Engineer: The target is PTS glucose transporter subunit IIA from Nocardia.

Target sequence: MTIRITAPLDGRAVPLSEVPDPVFSAEMVGSGVAVEPLDTYAATTVVAPVSGTIVKLHPHAAVIVTGNGTGVLLHVGIDTVGKPELFERNAVAGMYVTVGEPLITFSPNEIRRQGLSAAVPVVIMDTAPGSVRDPHLGPVTKGSVLFSF

Starting minibinder: MSFEKYLEEASALEKEQVNYLIEKAEKYNLSEEIKELFEEVVKLLLKKDPEVIEVMKRLFEVKREENQKLGKFSDNSDLAIETFFVFQRLR

The two are predicted to dock like this:
Amino acid sequence: MTIRITAPLDGRAVPLSEVPDPVFSAEMVGSGVAVEPLDTYAATTVVAPVSGTIVKLHPHAAVIVTGNGTGVLLHVGIDTVGKPELFERNAVAGMYVTVGEPLITFSPNEIRRQGLSAAVPVVIMDTAPGSVRDPHLGPVTKGSVLFSF
Amino acid sequence: MSFEKYLEEASALEKEQVNYLIEKAEKYNLSEEIKELFEEVVKLLLKKDPEVIEVMKRLFEVKREENQKLGKFSDNSDLAIETFFVFQRLR
């Protein structure tokens, strides 16, 4: 069974190994791809990369569980857990969403101005390192295919 | 629990974050191995011990192995990811 994950925002798709965090880069949470956002202060809305139920919605992260029970983590920025003021939530936990529905709004360059990475990992939780198929690295636009699992 | 001594001396934020995790763990039916790894992660978080990364890696690995359906979100998945978020918040 193949699950297609779409890009939650415009940017550049990069391997998780390039994310500056040892847990994400070792694929400990799971396998996936990250998106490096555009160079902008403009409000950027991160959207659902897959259809499913939002089971967690923190200011910086969302977990969506698909119809077959797969957990997909979307994490906005690195080391951003403690900075909730940088984010606006556009959804609530418990909602069913489809690809493209808004989840979290932030300014990529505000994160960067604070000395943090604005990378956005998109991870299939509980999968072994290297499980991602057909990663679409390089330039991506919101809603385009990012990878398969 | 092996971390209680360290929790008693912890900051208000550390107490809040760790108690949140404890409440989740008490509701879940965890294997003995997950329980031991979780308690060790919490202890190392409170001690500011860099070994926490390796033990957290073990927690995620054992969780994945116990999950009979690859990529299936579970109570163990929830506990592991929330533990990672607490680690990020407290470091």
């Amino acid at each position: 069974m193949t699950i297609r994950i779409t890009a939650p925002l415009d940017g550049r798709a990069v391997p998780l190994s390039e994310v500056p965090d040892p847990v994400f880069s070792a694929e400990m949470v799971g396998s996936g791809v990250a998106v490096e956002p555009l160079d902008t202060y403009a409000a950027t809305t991160v959207v659902a990369p897959v259809s499913g139920t939002i089971v967690k919605l923190h200011p910086h992260a969302a977990v969506i569980v698909t119809g077959n029970g797969t957990g997909v983590l979307l994490h906005v920025g690195i080391d951003t857990v403690g900075k909730p003021e940088l984010f606006e939530r556009n959804a609530v936990a418990g909602m069913y969403v489809t690809v493209g529905e808004p989840l979290i709004t932030f300014s990529p360059n505000e994160i960067r101005r604070q000395g943090l990475s604005a990378a956005v990992p998109v991870v299939i939780m509980d999968t072994a390192p290297g499980s991602v198929r057909d990663p679409h690295l390089g330039p991506v636009t919101k809603g385009s295919v990012l990878f398969s699992f | 629990m092996s971390f209680e001594k360290y929790l008693e001396e912890a900051s208000a934020l550390e107490k809040e974050q760790v108690n949140y995790l404890i409440e989740k763990a008490e509701k879940y039916n965890l294997s003995e191995e997950i329980k031991e790894l979780f308690e060790e992660v919490v202890k190392l978080l409170l001690k500011k011990d860099p070994e926490v990364i390796e033990v957290m890696k073990r927690l995620f690995e054992v969780k994945r192995e116990e999950n009979q359906k690859l990529g299936k979100f579970s109570d163990n998945s929830d506990l592991a990811i929330e533990t990672f978020f607490v680690f990020q918040r407290l470091r």

Analyst: All structures and binding effects discussed here are computed predictions rather than measurements.

Engineer: The first candidate has valine in place of Ile34, a residue in the binder's third helix with no lasting target contact. Would that hurt the binder's predicted grip?

Analyst: No, it is predicted to improve it, so this becomes the current lead. Valine makes no lasting contact either, but the binder's Gly71 gains a backbone hydrogen bond with the target's Asp126. Any benefit is probably indirect.

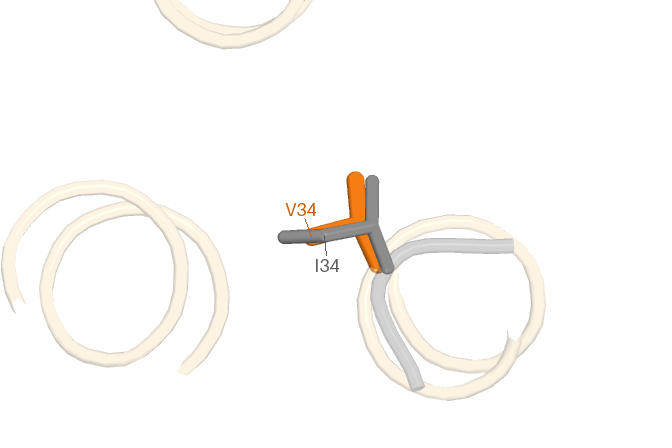
Valine in place of Ile34, with no target residue near enough to draw; close-ups show old side chains in gray, new ones in orange and target residues in blue. Here and below, any dashes link polar atoms that lie close in one sampled model; some don't hold up in repeat predictions, and the text doesn't count them.

Engineer: The binder's loop residue Lys72 touches the target's Asn68 and Gly69, hydrogen-bonding to the Asn68 backbone. Tell me plainly whether tyrosine in its place helps or harms.

Analyst: It harms predicted binding. Tyrosine keeps only Gly69, and the binder's Gly71 loses its bond to Asp126. The bulky ring may sit awkwardly in this loop, though the contacts don't settle the cause.

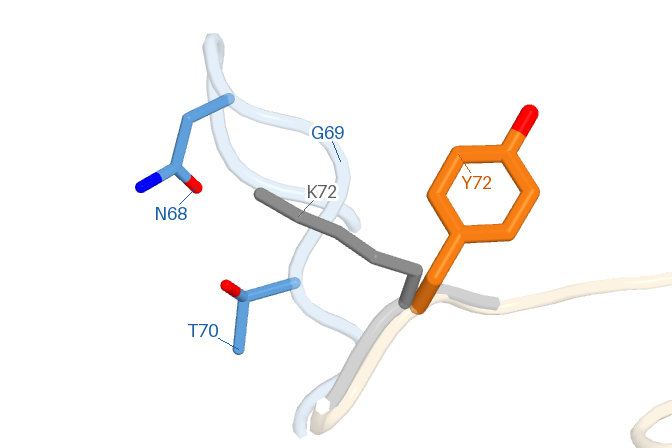
Tyrosine in place of Lys72, beside the target's Asn68, Gly69 and Thr70.

Engineer: In the binder's fourth helix, Lys57 rests on the target's Pro22 and Met28, and Arg64 lies along Asp126, Thr127 and Ala128. In what direction would methionine in place of Lys57, with glutamine in place of Arg64, move binding?

Analyst: Downward, in the prediction. Methionine adds the target's Val23, while glutamine hydrogen-bonds to the Thr127 backbone but leaves Ala128. Losing arginine's reach or charge may matter, but either substitution could be responsible.

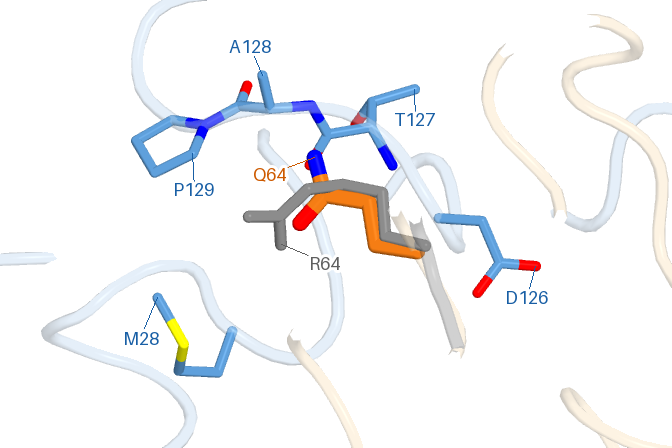
Glutamine in place of Arg64, near the target's Asp126, Thr127 and Ala128.

Engineer: The binder's Phe73 nestles among the target's Val55, Val63, Val65, Gly71 and Met125, with a backbone hydrogen bond to Gly69. Its Gln88 touches the target's Val81. Is leucine in place of Phe73, with asparagine in place of Gln88, an improvement or a regression?

Analyst: A predicted regression. Leucine leaves that hydrophobic patch and touches only Asp126, while the shorter asparagine merely grazes the target. The vacated patch is a plausible cause, although the pairing prevents assigning blame.

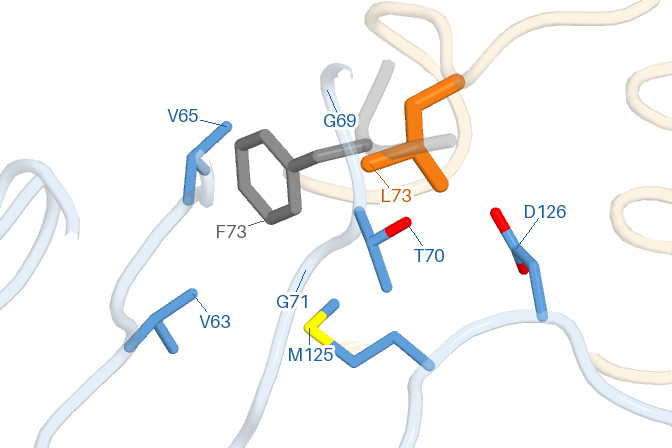
Leucine in place of Phe73, with the target's Val63, Val65, Met125 and Asp126.

Engineer: The binder's Lys63 forms a salt bridge with the target's Asp126, and Lys72 bonds to Asn68. Is tyrosine in place of Lys63, with proline in place of Lys72, worth pursuing?

Analyst: Not for binding, which is predicted to stay about level. Tyrosine has no stable contact and proline touches only Gly69. Both lysines' polar links seem dispensable here, so losing Asn68 may not explain the earlier result with tyrosine at 72.

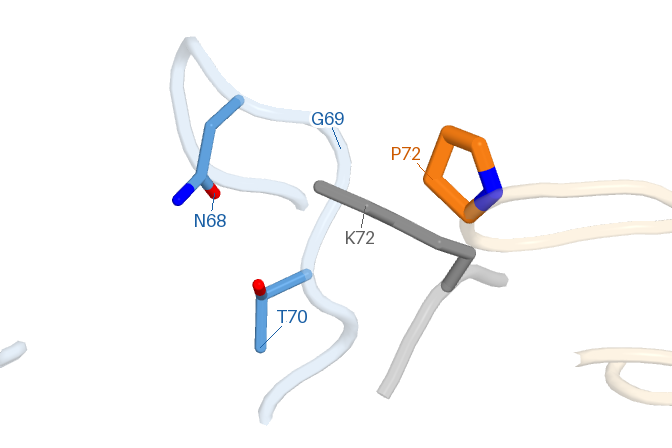
Proline in place of Lys72, beside the target's Asn68, Gly69 and Thr70.

Engineer: Phe60, in the binder's fourth helix, lies against the target's Met28 and Val29. Would isoleucine in its place hurt the grip?

Analyst: Yes, predicted binding weakens sharply. Isoleucine reaches only Met28, and the binder's Arg64 slips off Ala128. A broad, flat ring probably covers this surface and supports its neighbors better than a smaller, branched side chain.

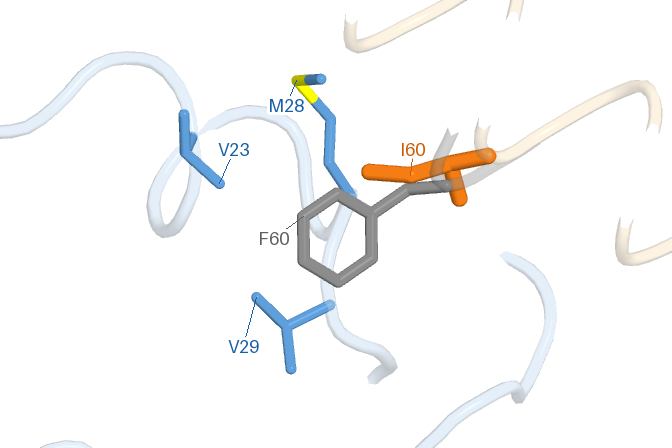
Isoleucine in place of Phe60, with the target's Val23, Met28 and Val29.

Engineer: Ile53, in the same helix, only brushes the target's Pro22. Does leucine in its place help or harm?

Analyst: Neither, really, according to the prediction. Leucine settles against Pro22, but swapping similar hydrophobic groups at the edge of the interface seems to add little.

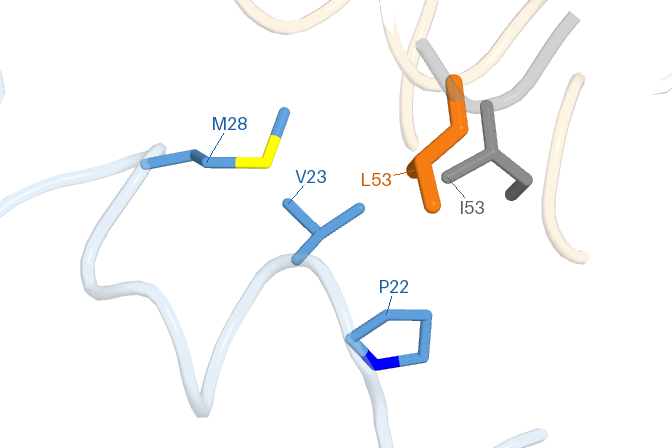
Leucine in place of Ile53, near the target's Pro22, Val23 and Met28.

Engineer: Ile81, in the binder's fifth helix, contacts the target's Val29, Lys56 and Met125, while Arg64 covers Asp126 through Ala128. Which way would lysine in place of Arg64, with arginine in place of Ile81, move binding?

Analyst: Steeply downward, as modelled. The new lysine hydrogen-bonds to the backbones of the target's Glu27, Met28 and Thr127 but loses Ala128. The new arginine presses against Val63, Leu73 and Met125. Putting a charge among those nonpolar residues is likely costly, though the lysine may contribute.

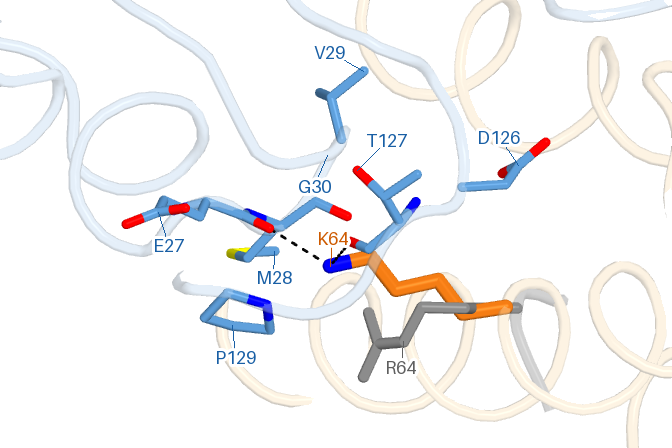
Lysine in place of Arg64, with the target's Glu27, Met28, Asp126 and Thr127.

Engineer: Arg91, at the binder's C-terminus, forms salt bridges with the target's Asp21 and Asp79. Is isoleucine in its place, with phenylalanine in place of Arg64 along the Asp126 loop, an improvement or a regression?

Analyst: A large predicted regression. Phenylalanine touches the same residues that Arg64 does, but isoleucine loses the salt bridges and finds nothing else. Both substitutions remove positive charge near aspartates, so either could account for the drop.

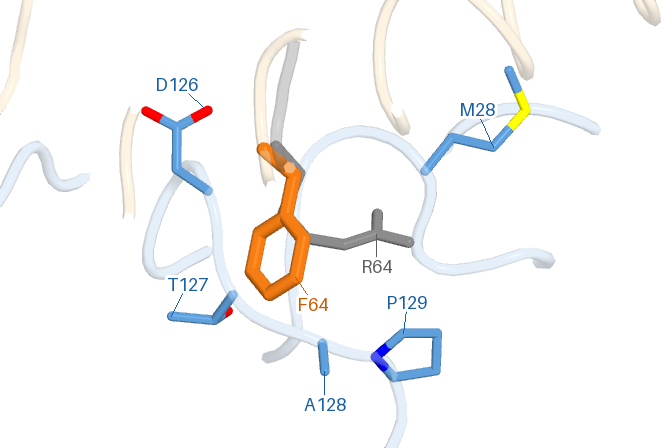
Phenylalanine in place of Arg64, against the target's Asp126, Thr127 and Ala128.

Engineer: Is leucine in place of the binder's Ile81, which sits on the target's Val29, Lys56 and Met125, worth pursuing?

Analyst: Not for binding; the prediction is about the same. Leucine keeps Met125 and trades the others for Leu73, suggesting that this spot accepts different hydrophobic shapes.

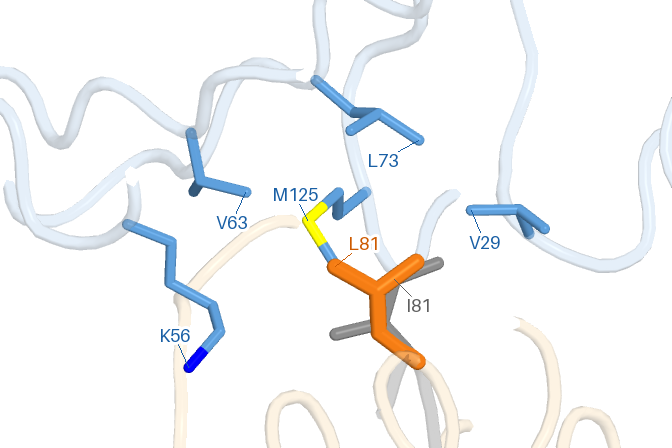
Leucine in place of Ile81, among the target's Val29, Lys56, Leu73 and Met125.

Engineer: Would valine in place of Ile81, against those same target residues, hurt the grip?

Analyst: No, predicted binding holds steady. Valine keeps Lys56 and Met125 but falls short of Val29. Nonpolar character seems to count for more than exact size, and the current lead retains isoleucine.

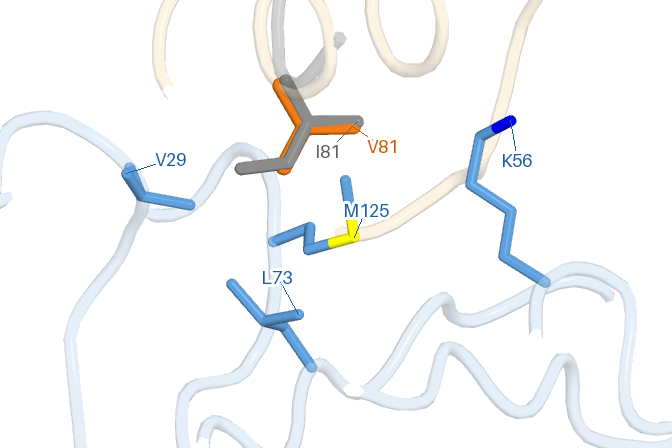
Valine in place of Ile81, near the target's Val29, Lys56 and Met125.

Engineer: Gln88, in the binder's fifth helix, leans on the target's Val81. Does isoleucine in its place help or harm?

Analyst: It harms, by the prediction. Isoleucine keeps Val81 and adds Asp79, while the binder's Gly71 loses its bond to Asp126. Glutamine's long, polar side chain may better suit the surroundings, since it can hydrogen-bond to the target's His75, as it does in the starting design.

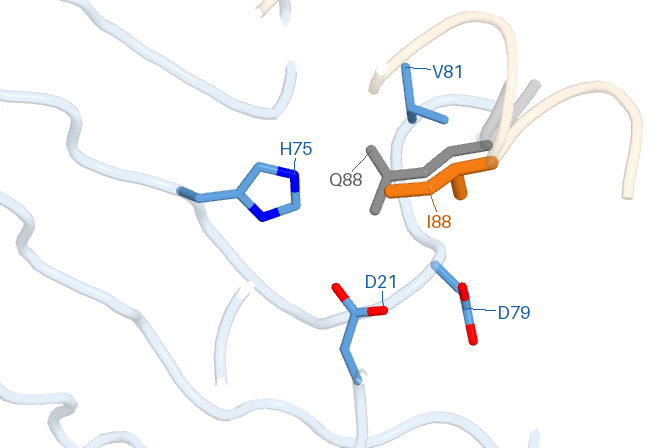
Isoleucine in place of Gln88, near the target's His75, Asp79 and Val81.

Engineer: In what direction would tryptophan in place of Arg64, with leucine in place of Gln88, move binding? The old residues touch the target's Asp126 through Ala128 and Val81, respectively.

Analyst: Far downward, in the model. Tryptophan misses Thr127, leucine keeps Val81, and the binder's Phe85 comes away from the target's His60. Both sites may prefer polar side chains, but their effects can't be separated here.

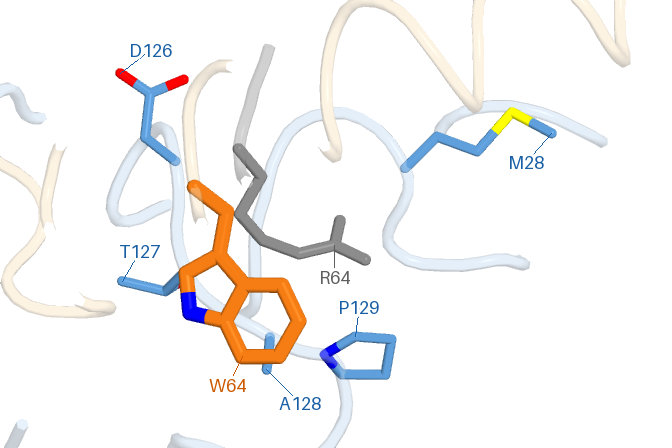
Tryptophan in place of Arg64, beside the target's Asp126, Thr127 and Ala128.

Engineer: Ser77, in the binder's fifth helix, hydrogen-bonds to the target's Asp126. Is methionine in its place an improvement or a regression against the current lead?

Analyst: A severe predicted regression. Methionine contacts Met125 and Asp126 but cannot replace the hydroxyl's bond. The binder's Arg64 and Asn67 form new polar links to Asp126, apparently without compensating. The site probably needs something small and polar.

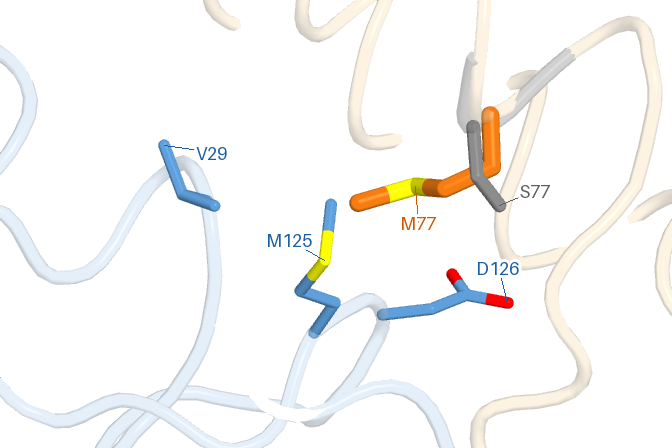
Methionine in place of Ser77, with the target's Val29, Met125 and Asp126.

Engineer: The binder's Lys63 pairs with the target's Asp126, and Arg91 with Asp21 and Asp79. Is leucine in place of Lys63, with lysine in place of Arg91, worth pursuing?

Analyst: Yes, it is predicted to bind better and becomes the current lead, carrying Val34 along. Lysine preserves the salt bridges at 91, leucine makes no lasting target contact, and the binder's Met56 now reaches the target's Met28. The binder's Gly71 loses its backbone bonds, so those appear optional. The fourth helix may sit better, but neither substitution can be credited alone.

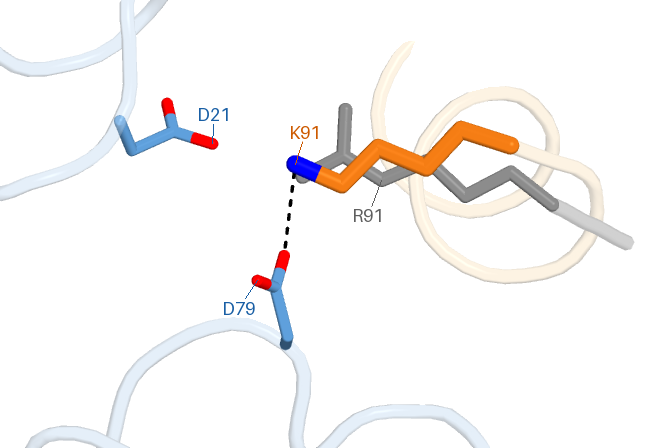
Lysine in place of Arg91, with the target's Asp21 and Asp79.

Engineer: The binder's Gly71 skims the target's Met125 and Asp126, while Phe84 covers Asp21, Val23, Phe24 and Val29. Would arginine in place of Gly71, with methionine in place of Phe84, hurt the grip?

Analyst: Yes, it would weaken predicted binding. Arginine hardly reaches the target's Gly69 and Thr70, methionine loses Asp21, and the binder's Gln88 leaves Val81. The loop may need glycine's flexibility, or the patch may prefer a ring.

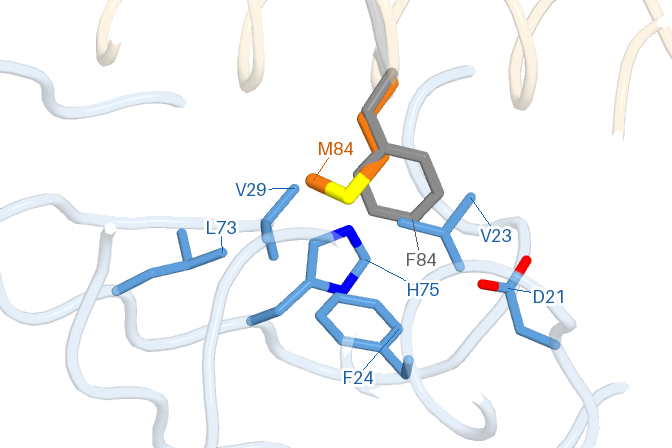
Methionine in place of Phe84, near the target's Asp21, Val23, Phe24 and Val29.

Engineer: Which design comes out best overall?

Analyst: The one with valine in place of Ile34, leucine in place of Lys63 and lysine in place of Arg91. It is predicted to bind far better than the start, with a confidently modelled interface.

Final sequence: MSFEKYLEEASALEKEQVNYLIEKAEKYNLSEEVKELFEEVVKLLLKKDPEVIEVMKRLFEVLREENQKLGKFSDNSDLAIETFFVFQRLK

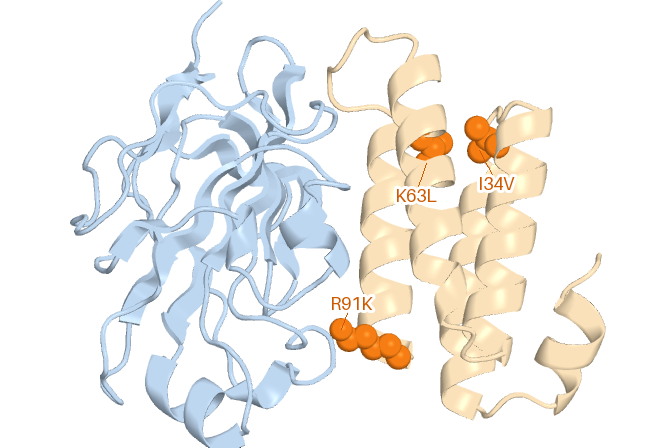
The final complex, with the target in pale blue, the binder in pale orange and side chains that differ from the start as orange spheres.

Engineer: So what does this target want from a binder?

Analyst: The predictions favor aromatic rings on its hydrophobic patches: most clearly the binder's Phe60 on Met28, and probably Phe73 on the valines near Met125 and Phe84 on Val23 and Phe24. Binder position 81 suits isoleucine, leucine or valine.

Around those, they favor small, polar Ser77 bonding to the target's Asp126, Gln88 beside His75, and a positive residue at 91 facing Asp21 and Asp79. Arg64 looks worth keeping, though its replacements all come paired with other substitutions. The binder's Asp78 and Glu82 form salt bridges with the target's Lys56, and Phe85 rests on its histidines, but none is varied here. Position 63 needs no salt bridge.

The predictions argue against isoleucine at 60, tyrosine at 72, hydrophobic replacements at 77 or 88 and, less certainly, a charge at 81. An added contact alone is no sign of better predicted binding.